The target was an EthD domain-containing protein from Dyadobacter.

Target sequence: MFKITVIYPRTAEDDFNIGYYIDSHTPMIKELLGPYGLVKVDVEVGIAGAAPGSEPPYELICGIYFNDLVSLQTGMDAQGPTLIADVPNFTSVIPTMQISRVE

Starting binder sequence: SSLEKRLESIKKKISDSKDEWQKISSPPLSLIKAMEKIEKELDEYGKEAPEDGKEVKRLKARLSALISLAFIMSNPEVQELVKKEKENN

Predicted complex (target, then binder):
């Protein structure tokens, strides 16, 4: 199993609409990638950091899972630009990304 | 700025990738078109948009996210693993 992880760092500017991400963007991910063998989407909303009383370092973390890399590549080639075109509707935060094998 | 450095890095990677893509039989055409569209939008952005506006910052996030996806999908280690997966299916 493989996933693409999208991480939105927490910034001082607080320009992240979590409600939109959950109610609009996440359903869009499921709808557009479902035909490409999407397994699941995980959305993690930051609650706390590791140091006492600290803020979480990440506002939101999204995991997008596929059984194989061919399906992940095919889905991202077909729908990635459309999904990313929605980013201006919920944030000005620059995300970081990686592909991982899920053991 | 860090965004400008990322965009210069992307332009170089697009150029280097075009050289590599001429050597392979199945280039990632949708990804190439997305990278070229980013370059055009960036050039237009520099001429028209206010630097500090909220809409401008959100457009920069969109462009940076698309650049990051383009880097991941063109990564040689990812492409090699995909190729091996196709050969085993």
């Amino acid at each position: 199993m493989f996933k693409i992880t999208v991480i939105y760092p927490r910034t001082a500017e607080d320009d992240f609409n979590i409600g939109y991400y959950i109610d609009s963007h996440t359903p869009m991910i499921k709808e557009l990638l479902g035909p490409y063998g999407l397994v699941k989407v995980d959305v993690e909303v930051g609650i706390a950091g590791a140091a006492p009383g600290s803020e979480p370092p990440y506002e939101l973390i999204c995991g997008i899972y596929f059984n194989d890399l061919v399906s992940l590549q095919t889905g991202m080639d077909a729908q990635g630009p459309t999904l990313i075109a929605d980013v201006p509707n919920f944030t000005s935060v620059i995300p970081t990304m990686q592909i991982s094998r899920v053991e | 700025s860090s965004l400008e450095k990322r965009l210069e890095s992307i332009k170089k990677k697009i150029s280097d990738s075009k050289d590599e893509w001429q050597k392979i039989s199945s280039p990632p055409l949708s990804l190439i078109k997305a990278m070229e569209k980013i370059e055009k939008e960036l050039d237009e952005y520099g001429k028209e948009a206010p630097e500090d506006g909220k809409e401008v910052k959100r457009l920069k996030a969109r462009l940076s996210a698309l650049i990051s996806l383009a880097f991941i999908m063109s990564n040689p280690e990812v492409q090699e693993l995909v190729k091996k997966e196709k050969e085993n299916n």

All structures and binding effects here were model predictions, and experiments might show otherwise.

The first mutant carried Ala61→Gln in the binder's third helix, where the alanine had rested against target Ser92. Its predicted effect on binding was a probable wash. The glutamine reached target Val87 and Pro88 as well as Ser92, and hydrogen-bonded to the Val93 backbone. Binder Lys18 and Trp21 also met the target. The cost of partly burying a polar amide may have offset these additions, and the starting design remained the parent sequence.

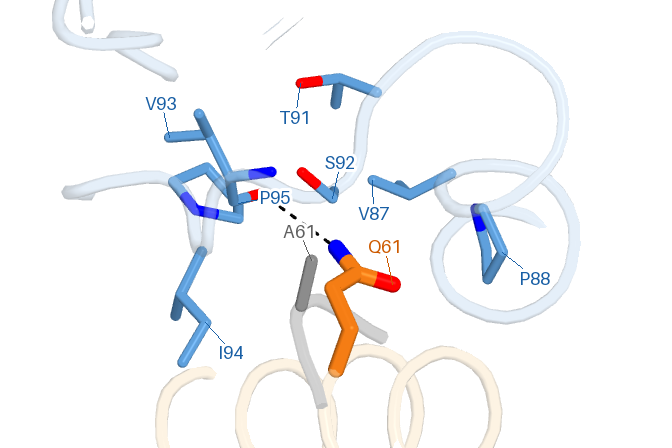
Ala61→Gln near target Val87, Pro88, Ser92 and Val93, with the old side chain gray, the new one orange and target residues blue. In every panel, a dashed line is a polar contact in that particular model; some don't hold up in repeat predictions, and the text doesn't count them.

The next mutant paired Ala65→Tyr with Glu85→Ile. Ala65, in helix 3, had touched target Ile84 and Pro95. Glu85, in helix 4, had hydrogen-bonded to the backbone of target Leu69 and Val70, close to the like charge of Asp68. With both installed, the design was predicted to be an equivalent binder, and neither was kept. Tyr65 added target Val87 and Met97, while Ile85 touched only Val70. Extra packing and relief from repulsion may have balanced the lost hydrogen bonds.

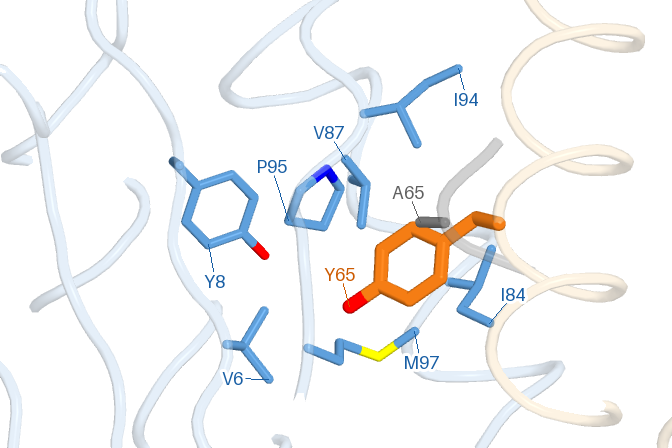
Ala65→Tyr among target Ile84, Val87, Pro95 and Met97.

Leu66→Val and Lys86→Tyr changed a helix 3 leucine lying on target Pro81 and Ile84 and a helix 4 lysine lying on target Val70. This variant's computed affinity sank below that of the parent sequence. The tyrosine still met target Val70, but the valine no longer reached Pro81. A shorter side chain, less suited to a helix, was a plausible cause, though the edits were not separated.

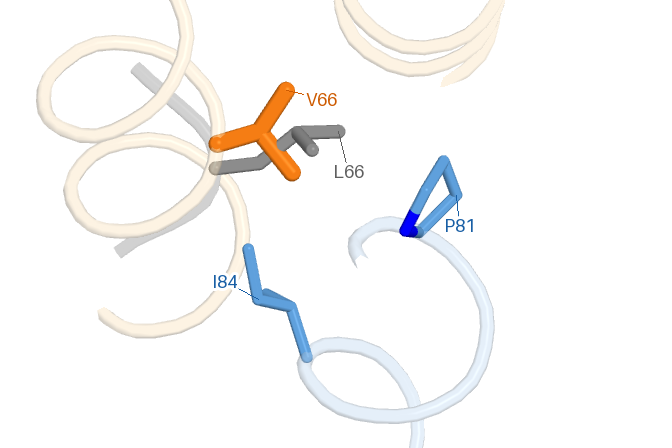
Leu66→Val beside target Pro81 and Ile84.

Arg6→Ile replaced a helix 1 residue that had no lasting contact with the target. The prediction was a large improvement, and this mutant became the parent sequence. Ile6 also stayed off the interface, but further along the helix binder Lys18 now lay against target Pro81 and Thr82, and binder Trp21 hydrogen-bonded to target Asp77. The isoleucine may have helped settle helix 1. However, the same contacts had appeared with Ala61→Gln to no benefit, so they did not by themselves explain the gain.

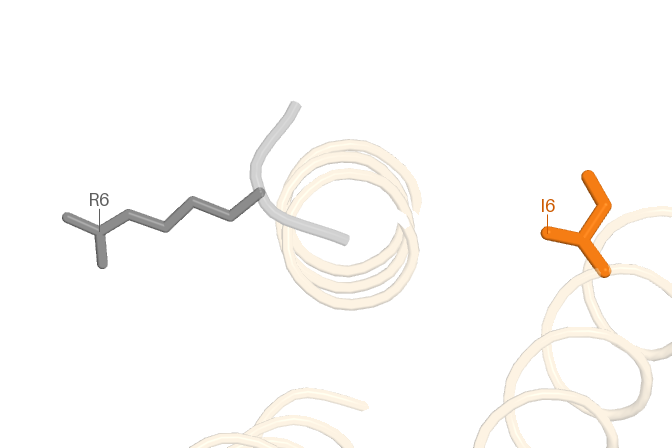
Arg6→Ile, with the old binder laid onto the new pose and no target residue near enough to draw.

Trp21→Phe came together with Ile72→Leu. The tryptophan had bonded to target Asp77 and leaned on Pro81, while the isoleucine, in helix 3, had touched target Met97 and Ile99. With these installed, the binder was expected to perform equivalently, and the parent sequence stood. Phe21, which had no ring NH to donate, lost steady contact, whereas Leu72 added Gln98 on the target's strand. A loss at one site may have cancelled a gain at the other.

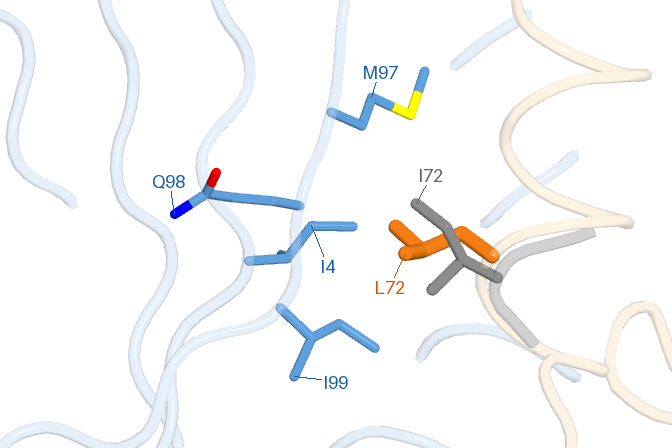
Ile72→Leu beside target Ile4, Met97, Gln98 and Ile99.

Ile24→Val shortened a helix 1 residue with no regular partner on the target. The variant's predicted affinity stayed level with the parent sequence, and the edit was dropped. The valine only grazed target Asp77, suggesting that little depended on the missing methyl group.

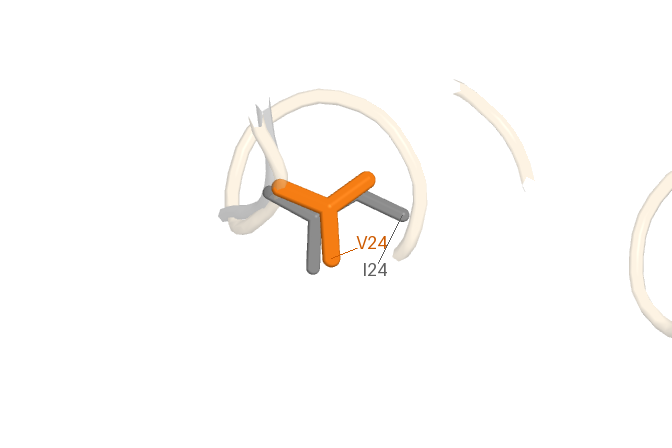
Ile24→Val, with no target residue close enough to be shown.

Another mutant combined Trp21→Phe, at the residue meeting target Asp77 and Pro81, with Gly53→Ser, at a helix 3 position off the interface. The modelled effect on binding was a large impairment. Neither new residue held the target. Binder Lys18 and Gln22 lost contacts, while binder Leu31 and Ala34 took up target Pro81. Losing the tryptophan's hydrogen bond may have released helix 1, although replacing the glycine could also have strained the fold.

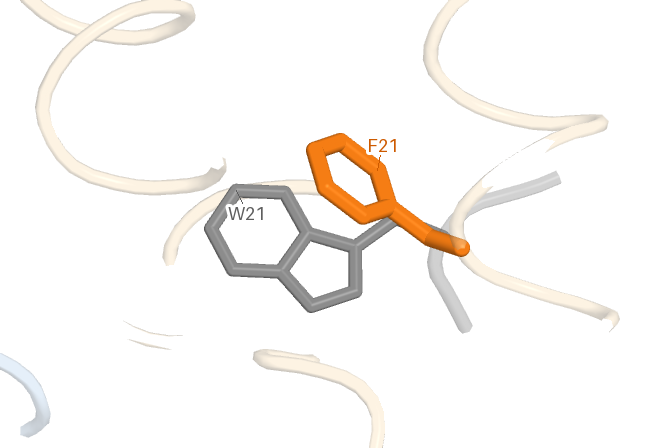
Trp21→Phe, with the old binder overlaid on the new pose and no target residue within drawing range.

Ser25→Arg and Val82→Gln altered a loop serine that had brushed target Asp77 and a helix 4 valine seated on target Leu69 and Gln73. With the pair installed, the design was predicted to be a far inferior binder. The arginine made only glancing contacts. The glutamine hydrogen-bonded to target Gln73 and touched Val70, but both it and binder Leu81 lost target Leu69. An exposed polar bond was perhaps a poor trade for that hydrophobic cover.

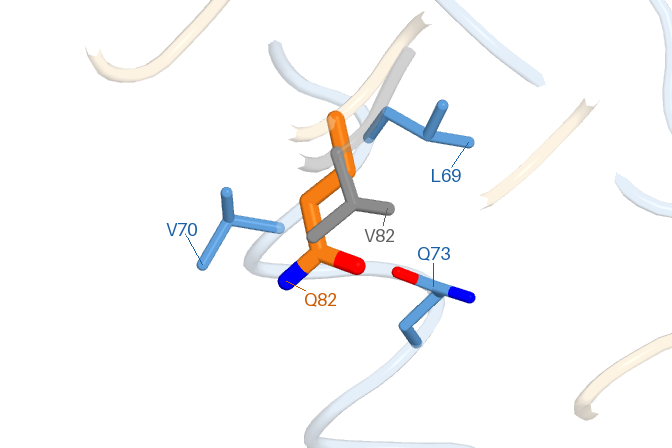
Val82→Gln near target Leu69, Val70 and Gln73.

Met73→Leu changed a helix 3 residue that had spanned target Gln73, Met76 and Ile99. The variant's computed affinity fell far below that of the parent sequence. The leucine touched target Met76 and Asp77, and its backbone bonded to Gln73, but it missed Ile99. Binder Ser30 and Leu31 moved onto target Asp77 as binder Lys18 and Trp21 lost contacts. In this background, the shorter, branched side chain apparently shifted how the binder sat.

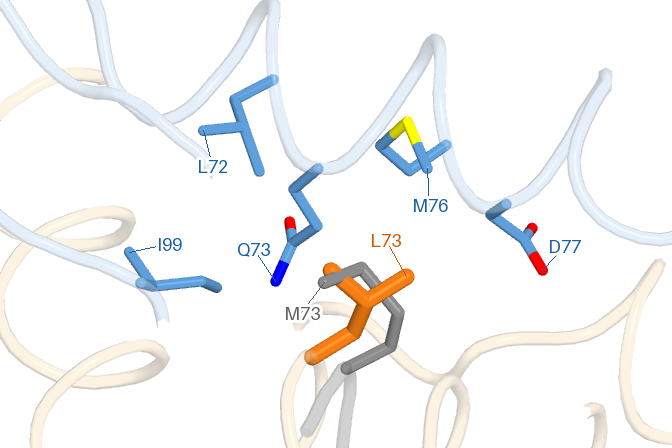
Met73→Leu among target Gln73, Met76, Asp77 and Ile99.

Met73→Ile replaced the same methionine, alongside Arg58→Gln. The arginine, in helix 3, had formed a salt bridge with target Asp15, bonded to the Pro88 backbone and lain along Thr91 and Ser92. For binding, the pair was a predicted impairment. Gln58 retained only its packing against target Pro88, Ile73 missed target Met76 and Ile99, and helix 1 again lost contacts. Either the missing charge or the shorter reach could have been responsible.

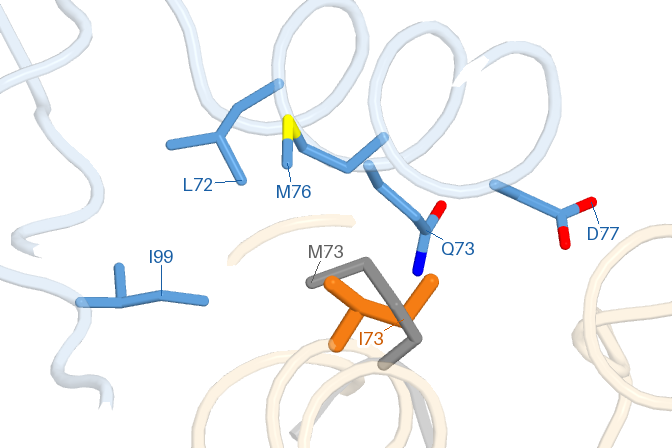
Met73→Ile among target Gln73, Met76, Asp77 and Ile99.

Ser2→Ala and Lys33→Glu, in helices 1 and 2, changed residues that had not steadily engaged the target. With both installed, the model gave an equivalent binder, and neither was retained. The new residues also stayed clear of the target, which probably explained why even a charge reversal mattered little.

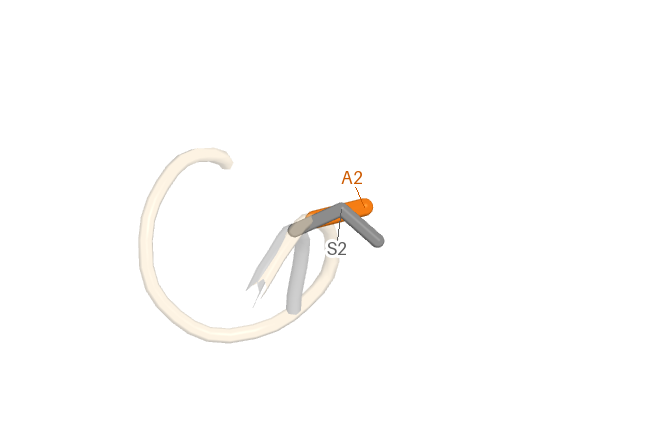
Ser2→Ala, with no target residue near enough to appear.

Lys18→Ile and Trp21→Phe both fell in helix 1, where the lysine had touched target Pro81 and Thr82 and the tryptophan target Asp77 and Pro81. This variant's predicted affinity sank far below that of the parent sequence. Both replacements touched only target Pro81. Purely hydrophobic side chains seemed a poor match for the polar groups flanking that proline.

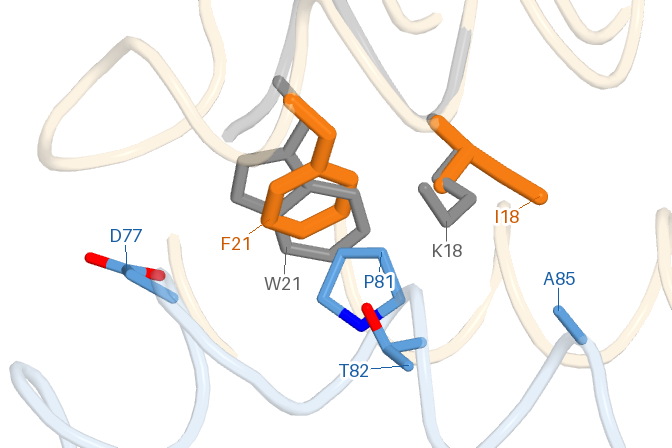
Lys18→Ile and Trp21→Phe facing target Asp77, Pro81, Thr82 and Ala85.

Lys18→Leu revisited that lysine, together with Arg58→Asn at the arginine bridging to target Asp15. The computed effect was a large impairment. Leu18 kept only target Pro81 and Asn58 only target Pro88, while binder Gln22 lost its hydrogen bonds to target Ala78 and Thr82. The short, neutral asparagine could not replace the salt bridge, and weakening two separate patches probably compounded the damage.

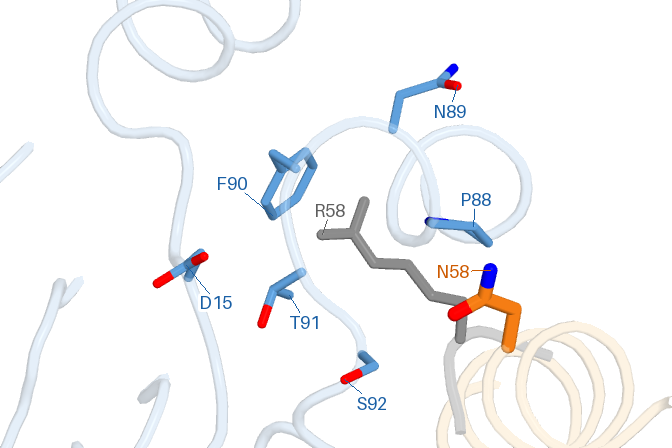
Arg58→Asn near target Asp15, Pro88, Thr91 and Ser92.

Lys60→Leu and Ile72→Tyr changed two helix 3 residues, the first resting on target Ile94 and the second on target Met97 and Ile99. With these installed, the binder was expected to prove far inferior. Leu60 lost steady contact, Tyr72 kept only target Ile99, and binder Lys18 and Trp21 gave up contacts. The aromatic ring may have been too bulky to sit against the strand, though its share of the loss was not isolated.

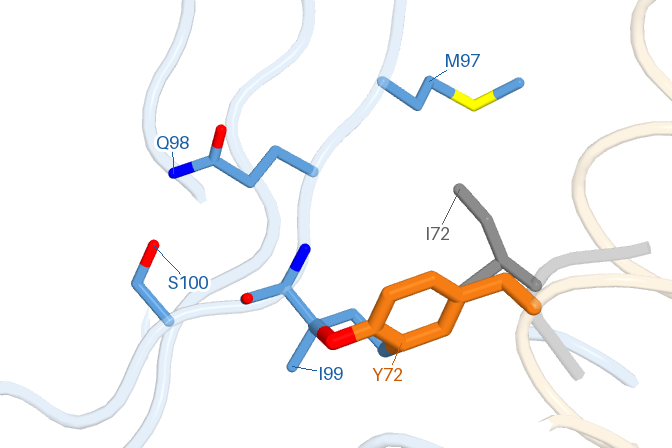
Ile72→Tyr beside target Met97, Gln98, Ile99 and Ser100.

Arg62→Phe was paired with Val78→Lys. The helix 3 arginine had lain across target Ile84, Ala85 and Pro88, and the helix 4 valine on target Ile99. The variant's modelled affinity dropped far below that of the parent sequence. The phenylalanine kept the same partners and the lysine added target Leu69 and a bond to Gln73, so local contacts did not explain the drop. Placing a charge among hydrophobic residues may have been costly, and helix 1 contacts were lost too.

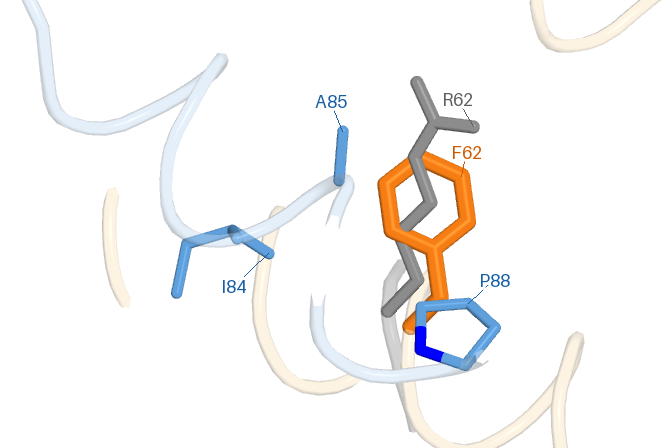
Arg62→Phe against target Ile84, Ala85 and Pro88.

Trp21→Leu and Ile72→Leu replaced the tryptophan on target Asp77 and Pro81 and the isoleucine on target Met97 and Ile99. The prediction for binding was a probable impairment. Leu72 added target Ile4 and Gln98, but Leu21 came away from the target, and binder Lys18 and Gln22 lost contacts. Broader packing on the strands apparently did not make up for a loosened helix 1.

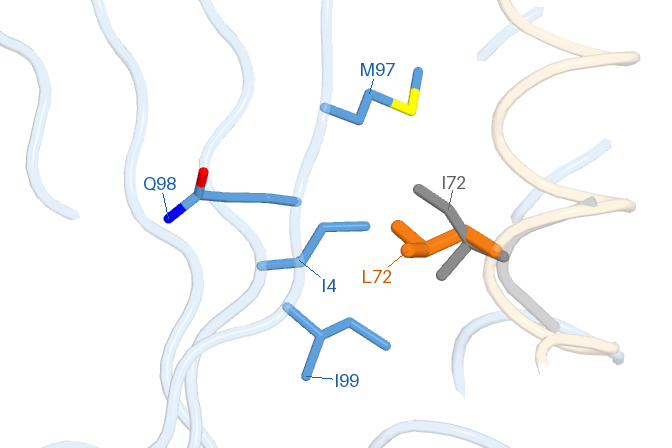
Ile72→Leu against target Ile4, Met97, Gln98 and Ile99.

Ser64→Val and Leu69→Arg lay in helix 3, where the serine had touched target Ile94 and the leucine target Gly80, Ile84 and Met97. With both installed, the design was predicted to be a far inferior binder. No reliable bound arrangement emerged, so new contacts could not be read. Forcing a charged arginine into a hydrophobic site was the likelier cause, but the valine could not be excluded.

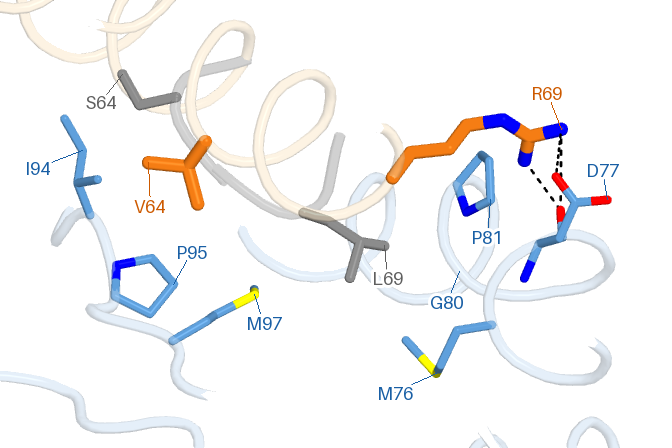
Leu69→Arg and Ser64→Val with target Met76, Gly80, Ile94 and Met97.

Ile72→Leu and Met73→Leu changed neighbours that between them had covered target Gln73, Met76, Met97 and Ile99. The variant's predicted affinity rose above that of the parent sequence, and both edits were carried forward. Leu72 covered target Ile4, Met97, Gln98 and Ile99, while Leu73 met target Met76 and Asp77 and bonded through its backbone to Gln73. Binder Trp21 added a bond to the target Asp77 backbone. Since Met73→Leu alone had fared far worse, its effect depended on position 72. The two leucines perhaps fitted together in a way that left helix 1 seated.

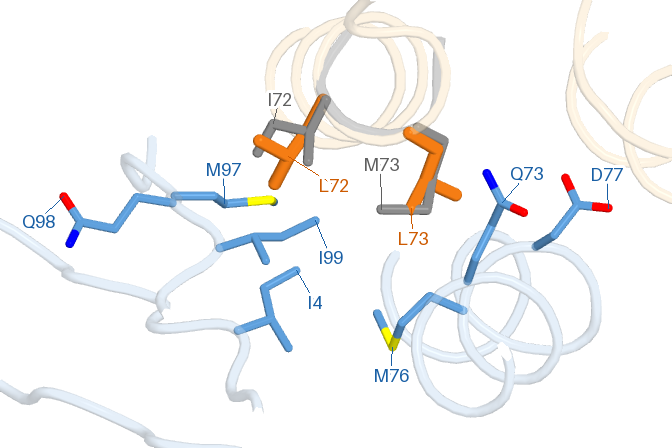
Ile72→Leu and Met73→Leu among target Ile4, Gln73, Met76, Asp77, Met97 and Ile99.

On this parent sequence, Trp21→Phe was combined with Ala70→Gly. The tryptophan had bonded to the side chain and backbone of target Asp77 and touched Pro81, while the helix 3 alanine had no stable target partner. The predicted effect was a large impairment, and both edits were discarded. Neither replacement engaged the target, and binder Lys18 lost target Pro81, Thr82 and Ala85. The missing hydrogen bonds and a helix made more flexible by glycine could each have contributed.

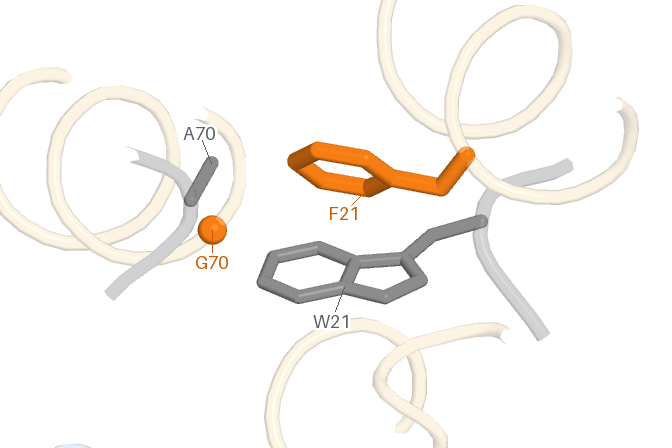
Trp21→Phe and Ala70→Gly, with the old binder laid onto the new pose and no target residue close enough to draw.

The best design carried Arg6→Ile, Ile72→Leu and Met73→Leu. It was predicted to bind far better than the start, with a confidently modelled interface.

Final binder sequence: SSLEKILESIKKKISDSKDEWQKISSPPLSLIKAMEKIEKELDEYGKEAPEDGKEVKRLKARLSALISLAFLLSNPEVQELVKKEKENN

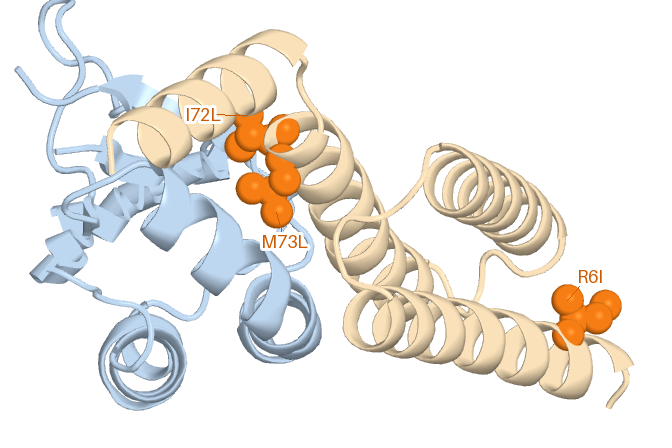
The whole final complex, with the target pale blue, the binder pale orange and side chains that differ from the start as orange spheres.

Overall, the predictions favored a hydrophobic face on helix 3, with binder Ala65, Leu66 and Leu69 covering the patch around target Met76, Pro81, Ile84 and Pro95. Binder Leu72 extended that face onto the target's strands, and leucine at 73 was favored only alongside it. In helix 4, binder Val78, Leu81 and Val82 supplied nonpolar cover for target Ile99 and Leu69.

Around this core, the favored designs kept long side chains with polar groups: binder Trp21 bonding to target Asp77, binder Lys18 and Gln22 by target Pro81 and Thr82, and binder Arg58 at target Pro88. Isoleucine at binder position 6 gave the largest predicted gain without touching the target, whereas larger residues at 61 and 65 added contacts with no evident benefit.

The predictions went against mutants with a charge at binder position 69 or 78, a polar residue at 82, an aromatic ring at 72, a shorter side chain at 58 or 66, or a purely hydrophobic one at 18. No mutant lacking Trp21 improved, and most fared worse. These cautions all came from paired edits, so they were firmer for the combinations than for any single residue.